Student: The target is a transcriptional regulator, with this sequence: MGLFSRLFGSSKDSEAKKEIEPIEHKGFLIYAESLQEGGQYRVAGRITKEVEGELKSHRFIRSDVLTSEADANELMVKKAQMFIDQMRGEIFS

The starting antibody Fv is: VH: EVQLVQSGAEVKKPGSSVKVSCKASGYTFSSYAHSWVRQAPGQGLEWMGVIVARSGYTNYAQKFQGRVTITADESTSTAYMELSSLRSEDTAVYYCARQPKSYFYSIFYWGQGTLVTVSS VL: NFMLTQPHSVSESPGKTVTISCTRSSGSIGSSSVQWYQQRPGSAPTTVIYENDKRPSGVPDRFSGSIDSSSNSASLTISGLKTEDEADYYCQSDDFEAQSVVFGGGTKLTVL

The two are predicted to dock like this:
């Protein structure tokens, strides 16, 4: 398992913290923050970047739902990376 | 309101090319992905490819790779699909369609369609 | 690289309920959104369900969509069938890995 697996699954005491370690992609920070909806998890999170001293944020919410939080977070990151690539970074419009 | 208005029907000879236009209105054209989809007579829907005008990103279905070119003109809010080396099997109605900005490959709005007939 | 399989045709009487299935051959149905399109003869498709279960404005609430992880499928349900519902219906999803759109083969709904 990679570094993020340790950070997310390493301790129940860290569940009190509200900050997660983002994944960097082409100058953007990706926060996987999947939403629990009953027995499944909606792919969701945010993508941020500091542009000319201002922190910009894009709310990334999908219709995709999975039964595992870890799987939903992994999918969120992959889809966010592809979205950044396909838009060539023009995501804060 | 969102509208996608396509160019008129065309009759083409085998071996030629066709270029279909799709003029968009009611939204900021360059901010959205646009797909092209065709439907042969009596058959289902077939995705051909997508463009994001602002970024220049394109991707084409494997079947059409090498024969299709999708372009966009931001100044006229118009997407284009050009299909070369036409065969009789390319006779179909060609649709342009708009995807949501943050939900790539989710089609929501459809143009009226353009019939392209390929015959000798 | 997956397929969406729909029944070729379904039929039901006015006032009844019909369900059209859309089964994904590989990968999870929940890993991409599912749309449903209605197409009457000679017309362009129109969206009746998007993002699995949402209705565009103007689509009657007797149209509903769902996904089911256990059967790896999506469903379009039309209750209170009317003769105007007679059409072809297509499901659509996306292949994330191929960055492409995938359509089901279409289902002809006959209202008898």
């Amino acid at each position: 398992m990679g570094l993020f697996s340790r950070l997310f699954g390493s301790s129940k005491d860290s569940e009190a913290k509200k900050e997660i370690e983002p994944i960097e992609h082409k100058g953007f920070l990706i926060y996987a923050e999947s939403l629990q909806e009953g027995g499944q998890y909606r792919v969701a999170g945010r993508i941020t970047k500091e542009v000319e001293g201002e922190l910009k944020s894009h709310r990334f919410i999908r219709s995709d739902v999975l039964t595992s939080e870890a799987d939903a977070n992994e999918l969120m990151v992959k889809k966010a990376q592809m979205f950044i690539d396909q838009m060539r970074g023009e995501i804060f419009s | 309101e969102v509208q996608l208005v396509q160019s008129g029907a065309e009759v083409k000879k085998p071996g030629s090319s066709v270029k279909v236009s799709c003029k968009a209105s009611g939204y900021t054209f360059s901010s959205y992905a646009h797909s092209w989809v065709r439907q042969a007579p009596g058959q289902g829907l077939e995705w051909m490819g997508v463009i994001v005008a602002r970024s220049g990103y394109t991707n084409y279905a494997q079947k059409f790779q090498g024969r299709v070119t999708i372009t966009a003109d931001e100044s006229t809010s118009t997407a284009y699909m050009e299909l070369s080396s036409l065969r009789s099997e390319d006779t179909a109605v060609y649709y342009c369609a708009r995807q949501p900005k943050s939900y790539f490959y989710s089609i929501f709005y459809w143009g009226q369609g353009t019939l392209v007939t390929v015959s000798s | 690289n997956f397929m969406l399989t729909q029944p070729h045709s379904v039929s039901e009487s006015p006032g009844k309920t019909v369900t059209i299935s859309c089964t994904r051959s590989s990968g999870s149905i929940g890993s991409s959104s599912v749309q449903w399109y209605q197409q009457r003869p000679g017309s362009a498709p129109t969206t009746v369900i998007y993002e699995n279960d949402k209705r565009p404005s103007g689509v009657p609430d007797r149209f509903s969509g769902s996904i089911d992880s256990s059967s790896n499928s999506a469903s379009l349900t039309i209750s209170g069938l009317k003769t105007e519902d007679e059409a072809d219906y297509y499901c659509q999803s996306d292949d994330f890995e191929a960055q492409s759109v995938v359509f089901g083969g279409g289902t002809k709904l006959t209202v008898l």

Tutor: Every structure and effect described here comes from a computed prediction of the interface, not from measurement.

Student: Numbering each chain sequentially, what happens with phenylalanine in place of heavy Ser55 and tyrosine in place of heavy Phe104?

Tutor: The variant comes out far behind in the prediction, with no reliable placement on the target. In the parent, heavy Ser55 hydrogen-bonds to the backbone of target Gln86, while heavy Phe104 rests against target Phe83, Gln86 and Met87. Extra bulk or a buried hydroxyl could disturb this patch, but the two effects cannot be separated.

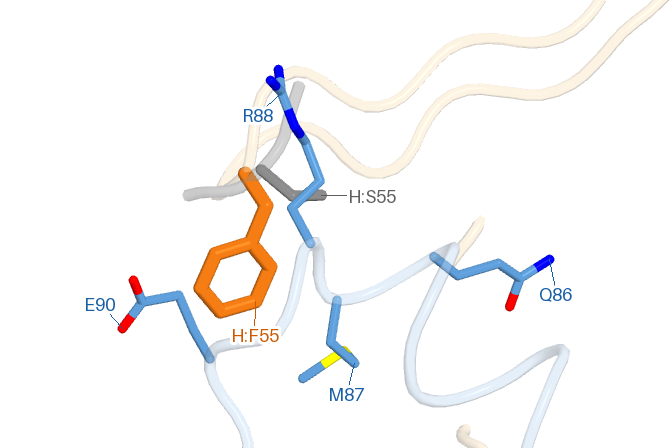
Phenylalanine (orange) in place of heavy Ser55 (gray), with target Gln86, Met87, Arg88 and Glu90 (blue). Here and below, any dashes link polar atoms that lie close in one sampled model; a bond that most other predictions lack is treated as absent in the text.

Student: What about asparagine in place of light Ser28?

Tutor: That is computed to be favorable, and the variant becomes the parent. In CDR-L1, serine only grazes the target's loop residue Leu66, whereas asparagine settles against it. The longer reach probably outweighs a lost backbone hydrogen bond between light Ser33 and target Asp64.

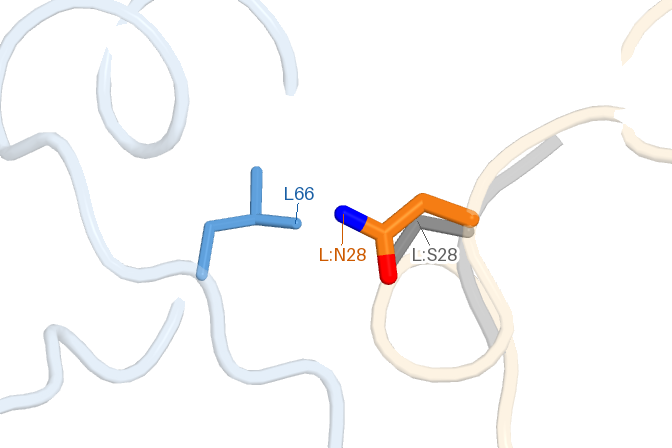
Asparagine in place of light Ser28, with target Leu66.

Student: And in the heavy chain, lysine in place of Arg54, phenylalanine in place of Ser102 and aspartate in place of Tyr103?

Tutor: This underperforms the parent in silico. Lysine keeps arginine's contact with target Glu90 but loses its hydrogen bond to target Ser93. Phenylalanine reaches target His58 and Phe83, and aspartate stays against target Arg62. The new packing may not repay the lost bond and tyrosine ring.

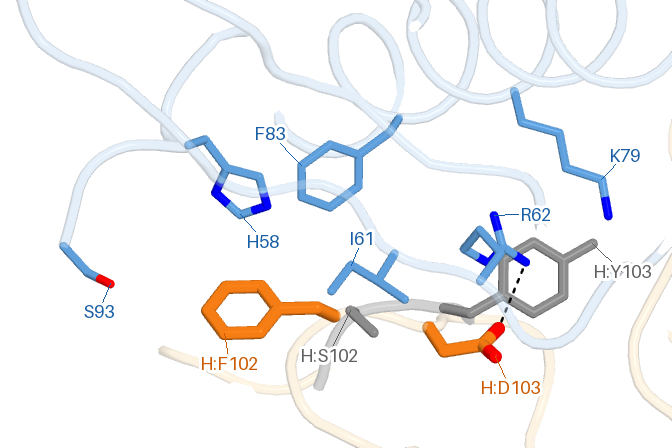
Aspartate in place of heavy Tyr103 and phenylalanine in place of heavy Ser102, with target His58, Arg62 and Phe83.

Student: How about tyrosine in place of heavy Ser102, with glutamate in place of heavy Tyr103?

Tutor: The pair is computed to be unfavorable. Where serine skims target Ile61 and Arg62, tyrosine lies against target His58 and Phe83, and glutamate adds hydrogen bonds to target Ser63. These gains do not explain the setback.

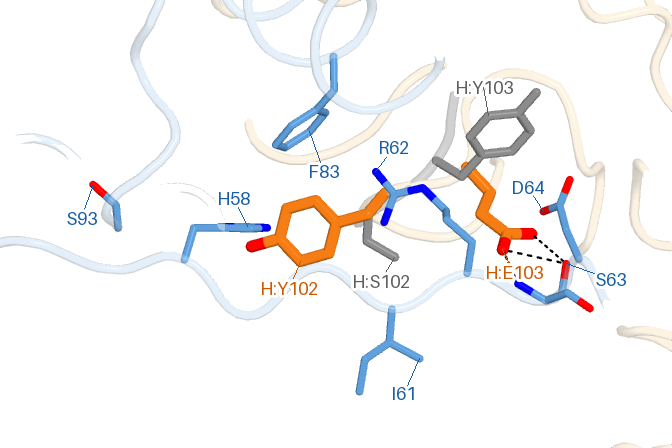
Glutamate in place of heavy Tyr103 and tyrosine in place of heavy Ser102, with target His58, Arg62, Ser63 and Phe83.

Student: What if isoleucine in place of heavy Val52 accompanies glutamate in place of heavy Tyr103?

Tutor: That variant is expected to be a weaker binder. Isoleucine, like valine, only brushes target Gln86 and Met87. Glutamate forms a salt bridge with target Arg62 and hydrogen bonds with Ser63, but also approaches the target's Asp64, so repulsion may offset the attraction.

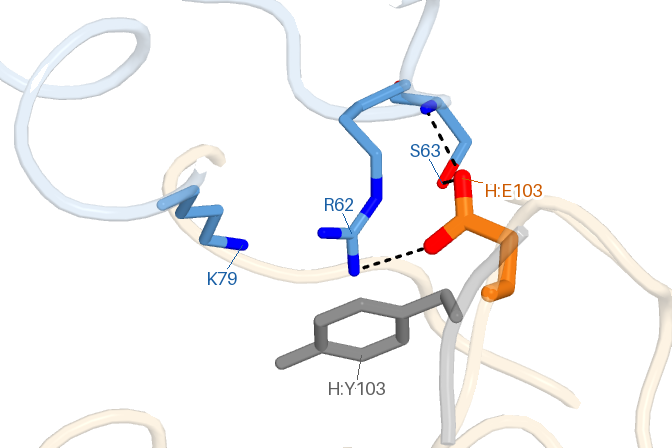
Glutamate in place of heavy Tyr103, with target Arg62, Ser63 and Lys79.

Student: And phenylalanine in place of heavy Tyr103, with leucine in place of light Phe96?

Tutor: It falls far behind in the prediction, and no dependable complex emerges. The parent's light Phe96 lies against Lys78, Lys79 and Met82 on the target helix, and leucine may cover those long side chains less well. Removing the hydroxyl from heavy Tyr103, which contacts target Arg62, could also matter.

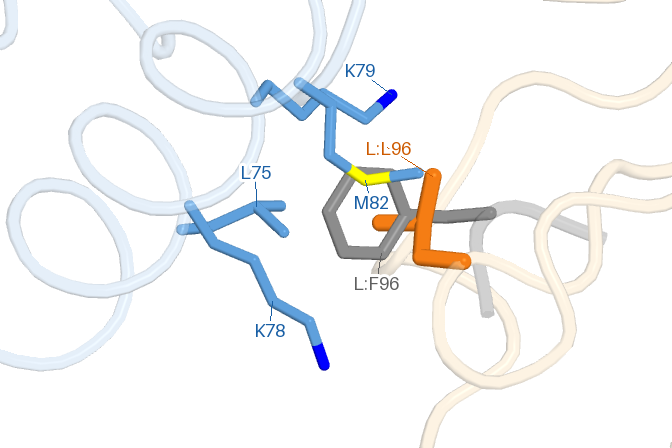
Leucine in place of light Phe96, with target Leu75, Lys78, Lys79 and Met82.

Student: Suppose leucine in place of light Phe96 comes with asparagine in place of heavy Val52 and aspartate in place of heavy Gly56?

Tutor: This is computed to be strongly unfavorable, again without a trustworthy binding arrangement. Both heavy positions have little target contact in the parent. Suspicion falls on the recurring leucine, although replacing glycine could also strain CDR-H2.

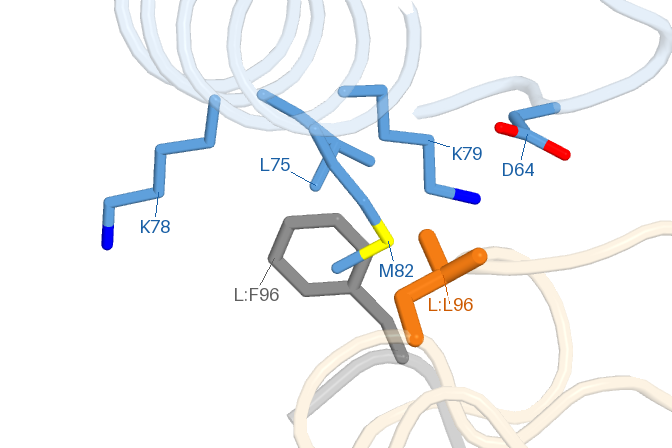
Leucine in place of light Phe96, overlaid on the parent's pose, with target Lys78, Lys79 and Met82.

Student: What does glutamate in place of heavy Tyr103 do alone?

Tutor: It underperforms badly in silico. Contact with target Arg62 persists and hydrogen bonds to target Ser63 appear, so the contacts offer no clear cause. Perhaps those bonds cannot repay the cost of drawing a charged group out of water.

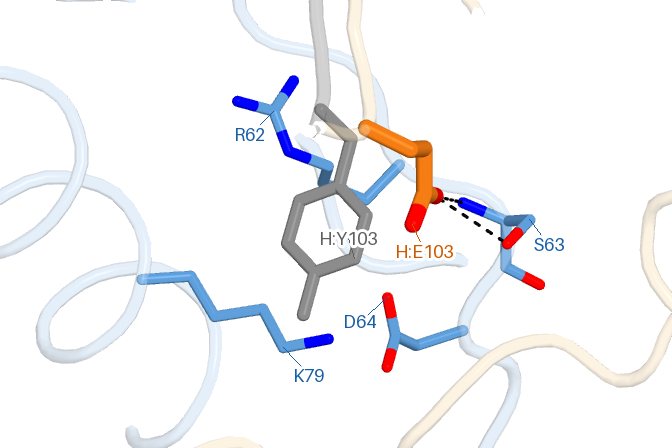
Glutamate in place of heavy Tyr103, with target Arg62, Ser63, Asp64 and Lys79.

Student: And in the heavy chain, lysine in place of Arg54, glutamate in place of Tyr103 and proline in place of Phe104?

Tutor: The variant is expected to be a much weaker binder, and its position on the target is uncertain. Proline removes the ring that meets target Phe83 and Met87 and may distort CDR-H3, though the glutamate is already costly alone.

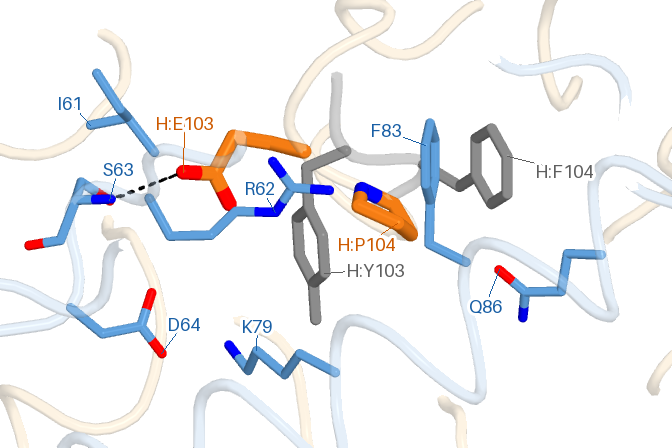
Glutamate in place of heavy Tyr103 and proline in place of heavy Phe104, with target Arg62, Phe83 and Gln86.

Student: What about just serine in place of heavy Phe104?

Tutor: That comes out far behind in the prediction. The ring's packing against target Phe83, Gln86 and Met87 disappears, and the antibody shifts. Some new contacts form, but heavy Arg54 leaves target Glu90, and heavy Tyr105 and light Gly30 lose their hydrogen bonds to target Gln86 and Val65. The ring appears to anchor the whole arrangement.

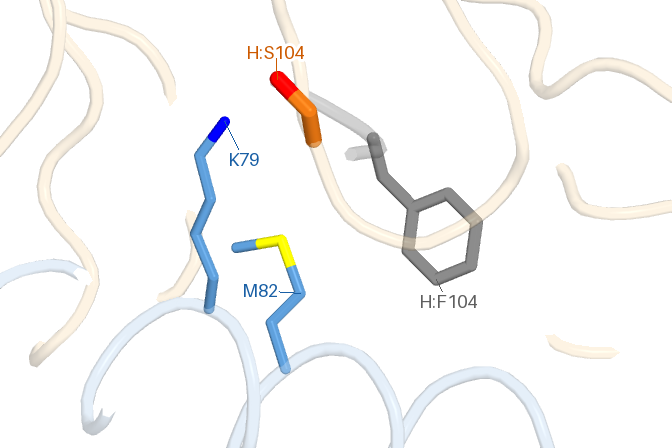
Serine in place of heavy Phe104, with the parent overlaid on the new pose, beside target Lys79 and Met82.

Student: And glutamate in place of light Phe96?

Tutor: The mutation is computed to be very unfavorable. Glutamate gains a salt bridge to target Lys79 and still touches Met82, but loses the target's Lys78. These lysines seem to serve better as a greasy surface for a ring than as charge partners.

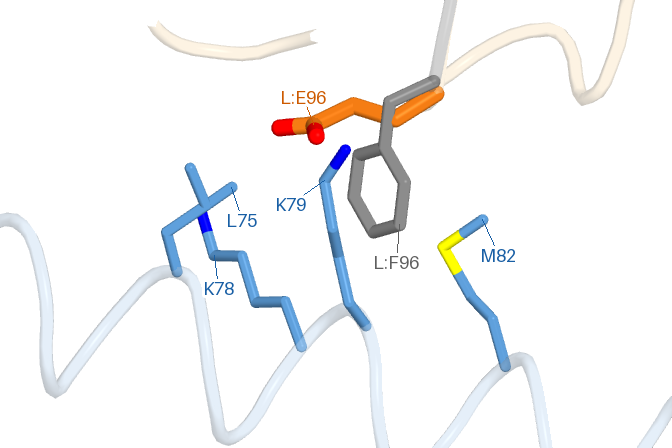
Glutamate in place of light Phe96, with target Leu75, Lys78, Lys79 and Met82.

Student: How about lysine in place of heavy Arg54, glutamate in place of heavy Tyr103 and serine in place of light Asn28?

Tutor: Together they underperform by a wide margin in silico. Lysine drops the hydrogen bond to target Ser93, and serine gives up target Leu66. Glutamate bonds to the backbone of target Ser63, but judging from the single mutations, both it and the serine probably hurt.

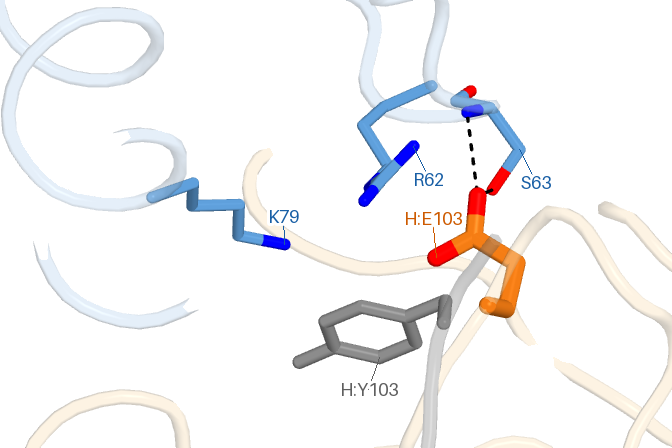
Glutamate in place of heavy Tyr103, with target Arg62, Ser63 and Lys79.

Student: In the heavy chain, what of isoleucine in place of Val52, tyrosine in place of Ser102 and leucine in place of Phe108?

Tutor: This comes out ahead in the prediction and becomes the parent. Tyrosine turns a glancing contact into packing against target His58, Phe83 and Met87, with hydrogen bonds to target Arg62 and Ser93. Isoleucine now presses on target Met87, leucine makes no lasting target contact, and heavy Phe104 loses target Gln86. Filling this largely hydrophobic patch plausibly helps, though no mutation is isolated. The tyrosine and isoleucine each appear earlier beside heavy Glu103, which may mask a benefit.

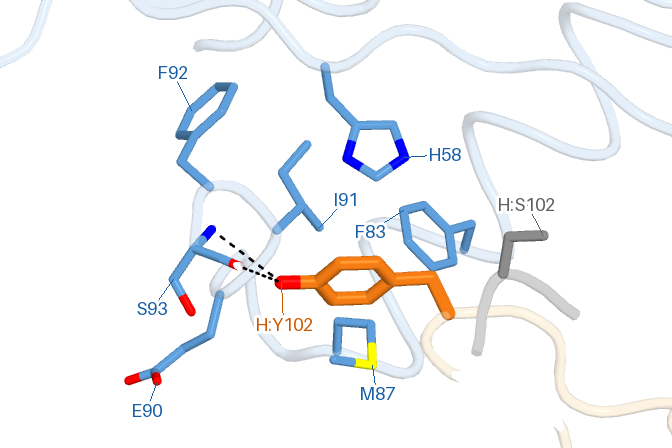
Tyrosine in place of heavy Ser102, with target His58, Phe83, Met87 and Ser93.

Student: And alanine in place of heavy Gln99, with aspartate in place of heavy Tyr103?

Tutor: The variant is expected to be a much stronger binder, and both mutations join the parent. Neither new residue holds a steady target contact, so position 103 lets go of target Arg62. Heavy Phe104 regains target Gln86, while heavy Tyr102 and Tyr105 lose hydrogen bonds to target Arg62 and Gln86. The contacts leave so large a gain unexplained. CDR-H3 may settle differently, but aspartate also appears in an earlier losing variant and cannot take the credit alone.

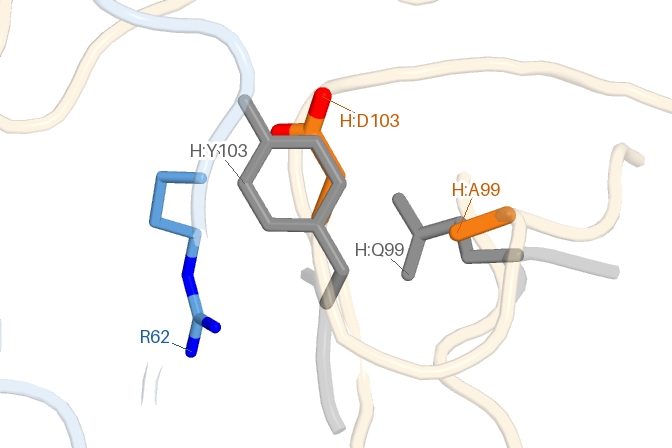
Aspartate in place of heavy Tyr103 and alanine in place of heavy Gln99, with target Arg62.

Student: What about phenylalanine in place of both heavy Tyr102 and heavy Tyr105, plus aspartate in place of light Ser33?

Tutor: That lands far behind in the prediction. Heavy Phe102 still meets target His58 and Phe83, and heavy Phe105, like the tyrosine, only grazes target Gln86. Light Asp33 trades a backbone hydrogen bond with target Asp64 for a bond to target Ser63, and heavy Ile52 loses its contact with target Gln86. An acid near this acidic loop may be costly, but so may the missing hydroxyls.

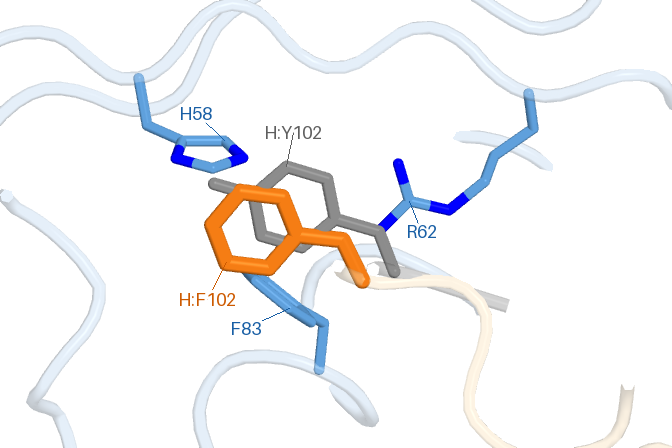
Phenylalanine in place of heavy Tyr102, with target His58, Arg62 and Phe83.

Student: Which design is best overall?

Tutor: The one carrying light Asn28 and heavy Ile52, Ala99, Tyr102, Asp103 and Leu108, which far outperforms the start in silico: VH: EVQLVQSGAEVKKPGSSVKVSCKASGYTFSSYAHSWVRQAPGQGLEWMGVIIARSGYTNYAQKFQGRVTITADESTSTAYMELSSLRSEDTAVYYCARAPKYDFYSILYWGQGTLVTVSS VL: NFMLTQPHSVSESPGKTVTISCTRSSGNIGSSSVQWYQQRPGSAPTTVIYENDKRPSGVPDRFSGSIDSSSNSASLTISGLKTEDEADYYCQSDDFEAQSVVFGGGTKLTVL

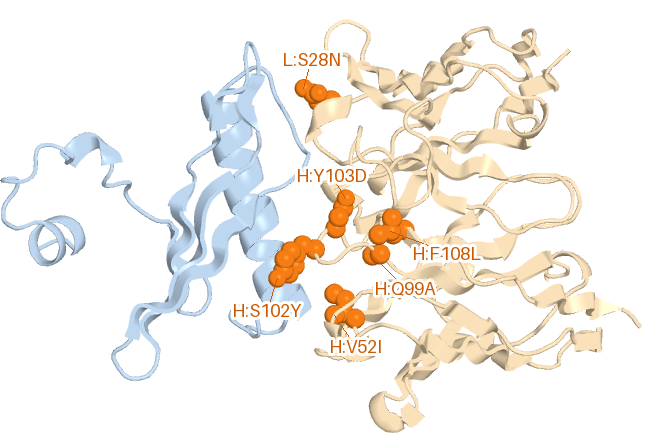
The final complex, with the target pale blue, the antibody pale orange and side chains that differ from the start as orange spheres.

Student: So what does this target want from a binder?

Tutor: The predictions favor aromatic rings along its helix: heavy Phe104 against target Phe83 and Met87, and light Phe96 across target Lys78, Lys79 and Met82. Heavy Tyr102 extends that cover to target His58, though its support comes from a combination, as does that for heavy Ala99 and Asp103.

Around the rings, they favor compact polar residues, with light Asn28 against target Leu66 and, less certainly, heavy Ser55 bonding to the backbone of target Gln86. The best design also keeps light-chain hydrogen bonds along the target loop from Ser63 to Val65.

They disfavor glutamate at heavy 103 and giving up the ring at heavy 104 or light 96, even when a new hydrogen bond or salt bridge comes in exchange.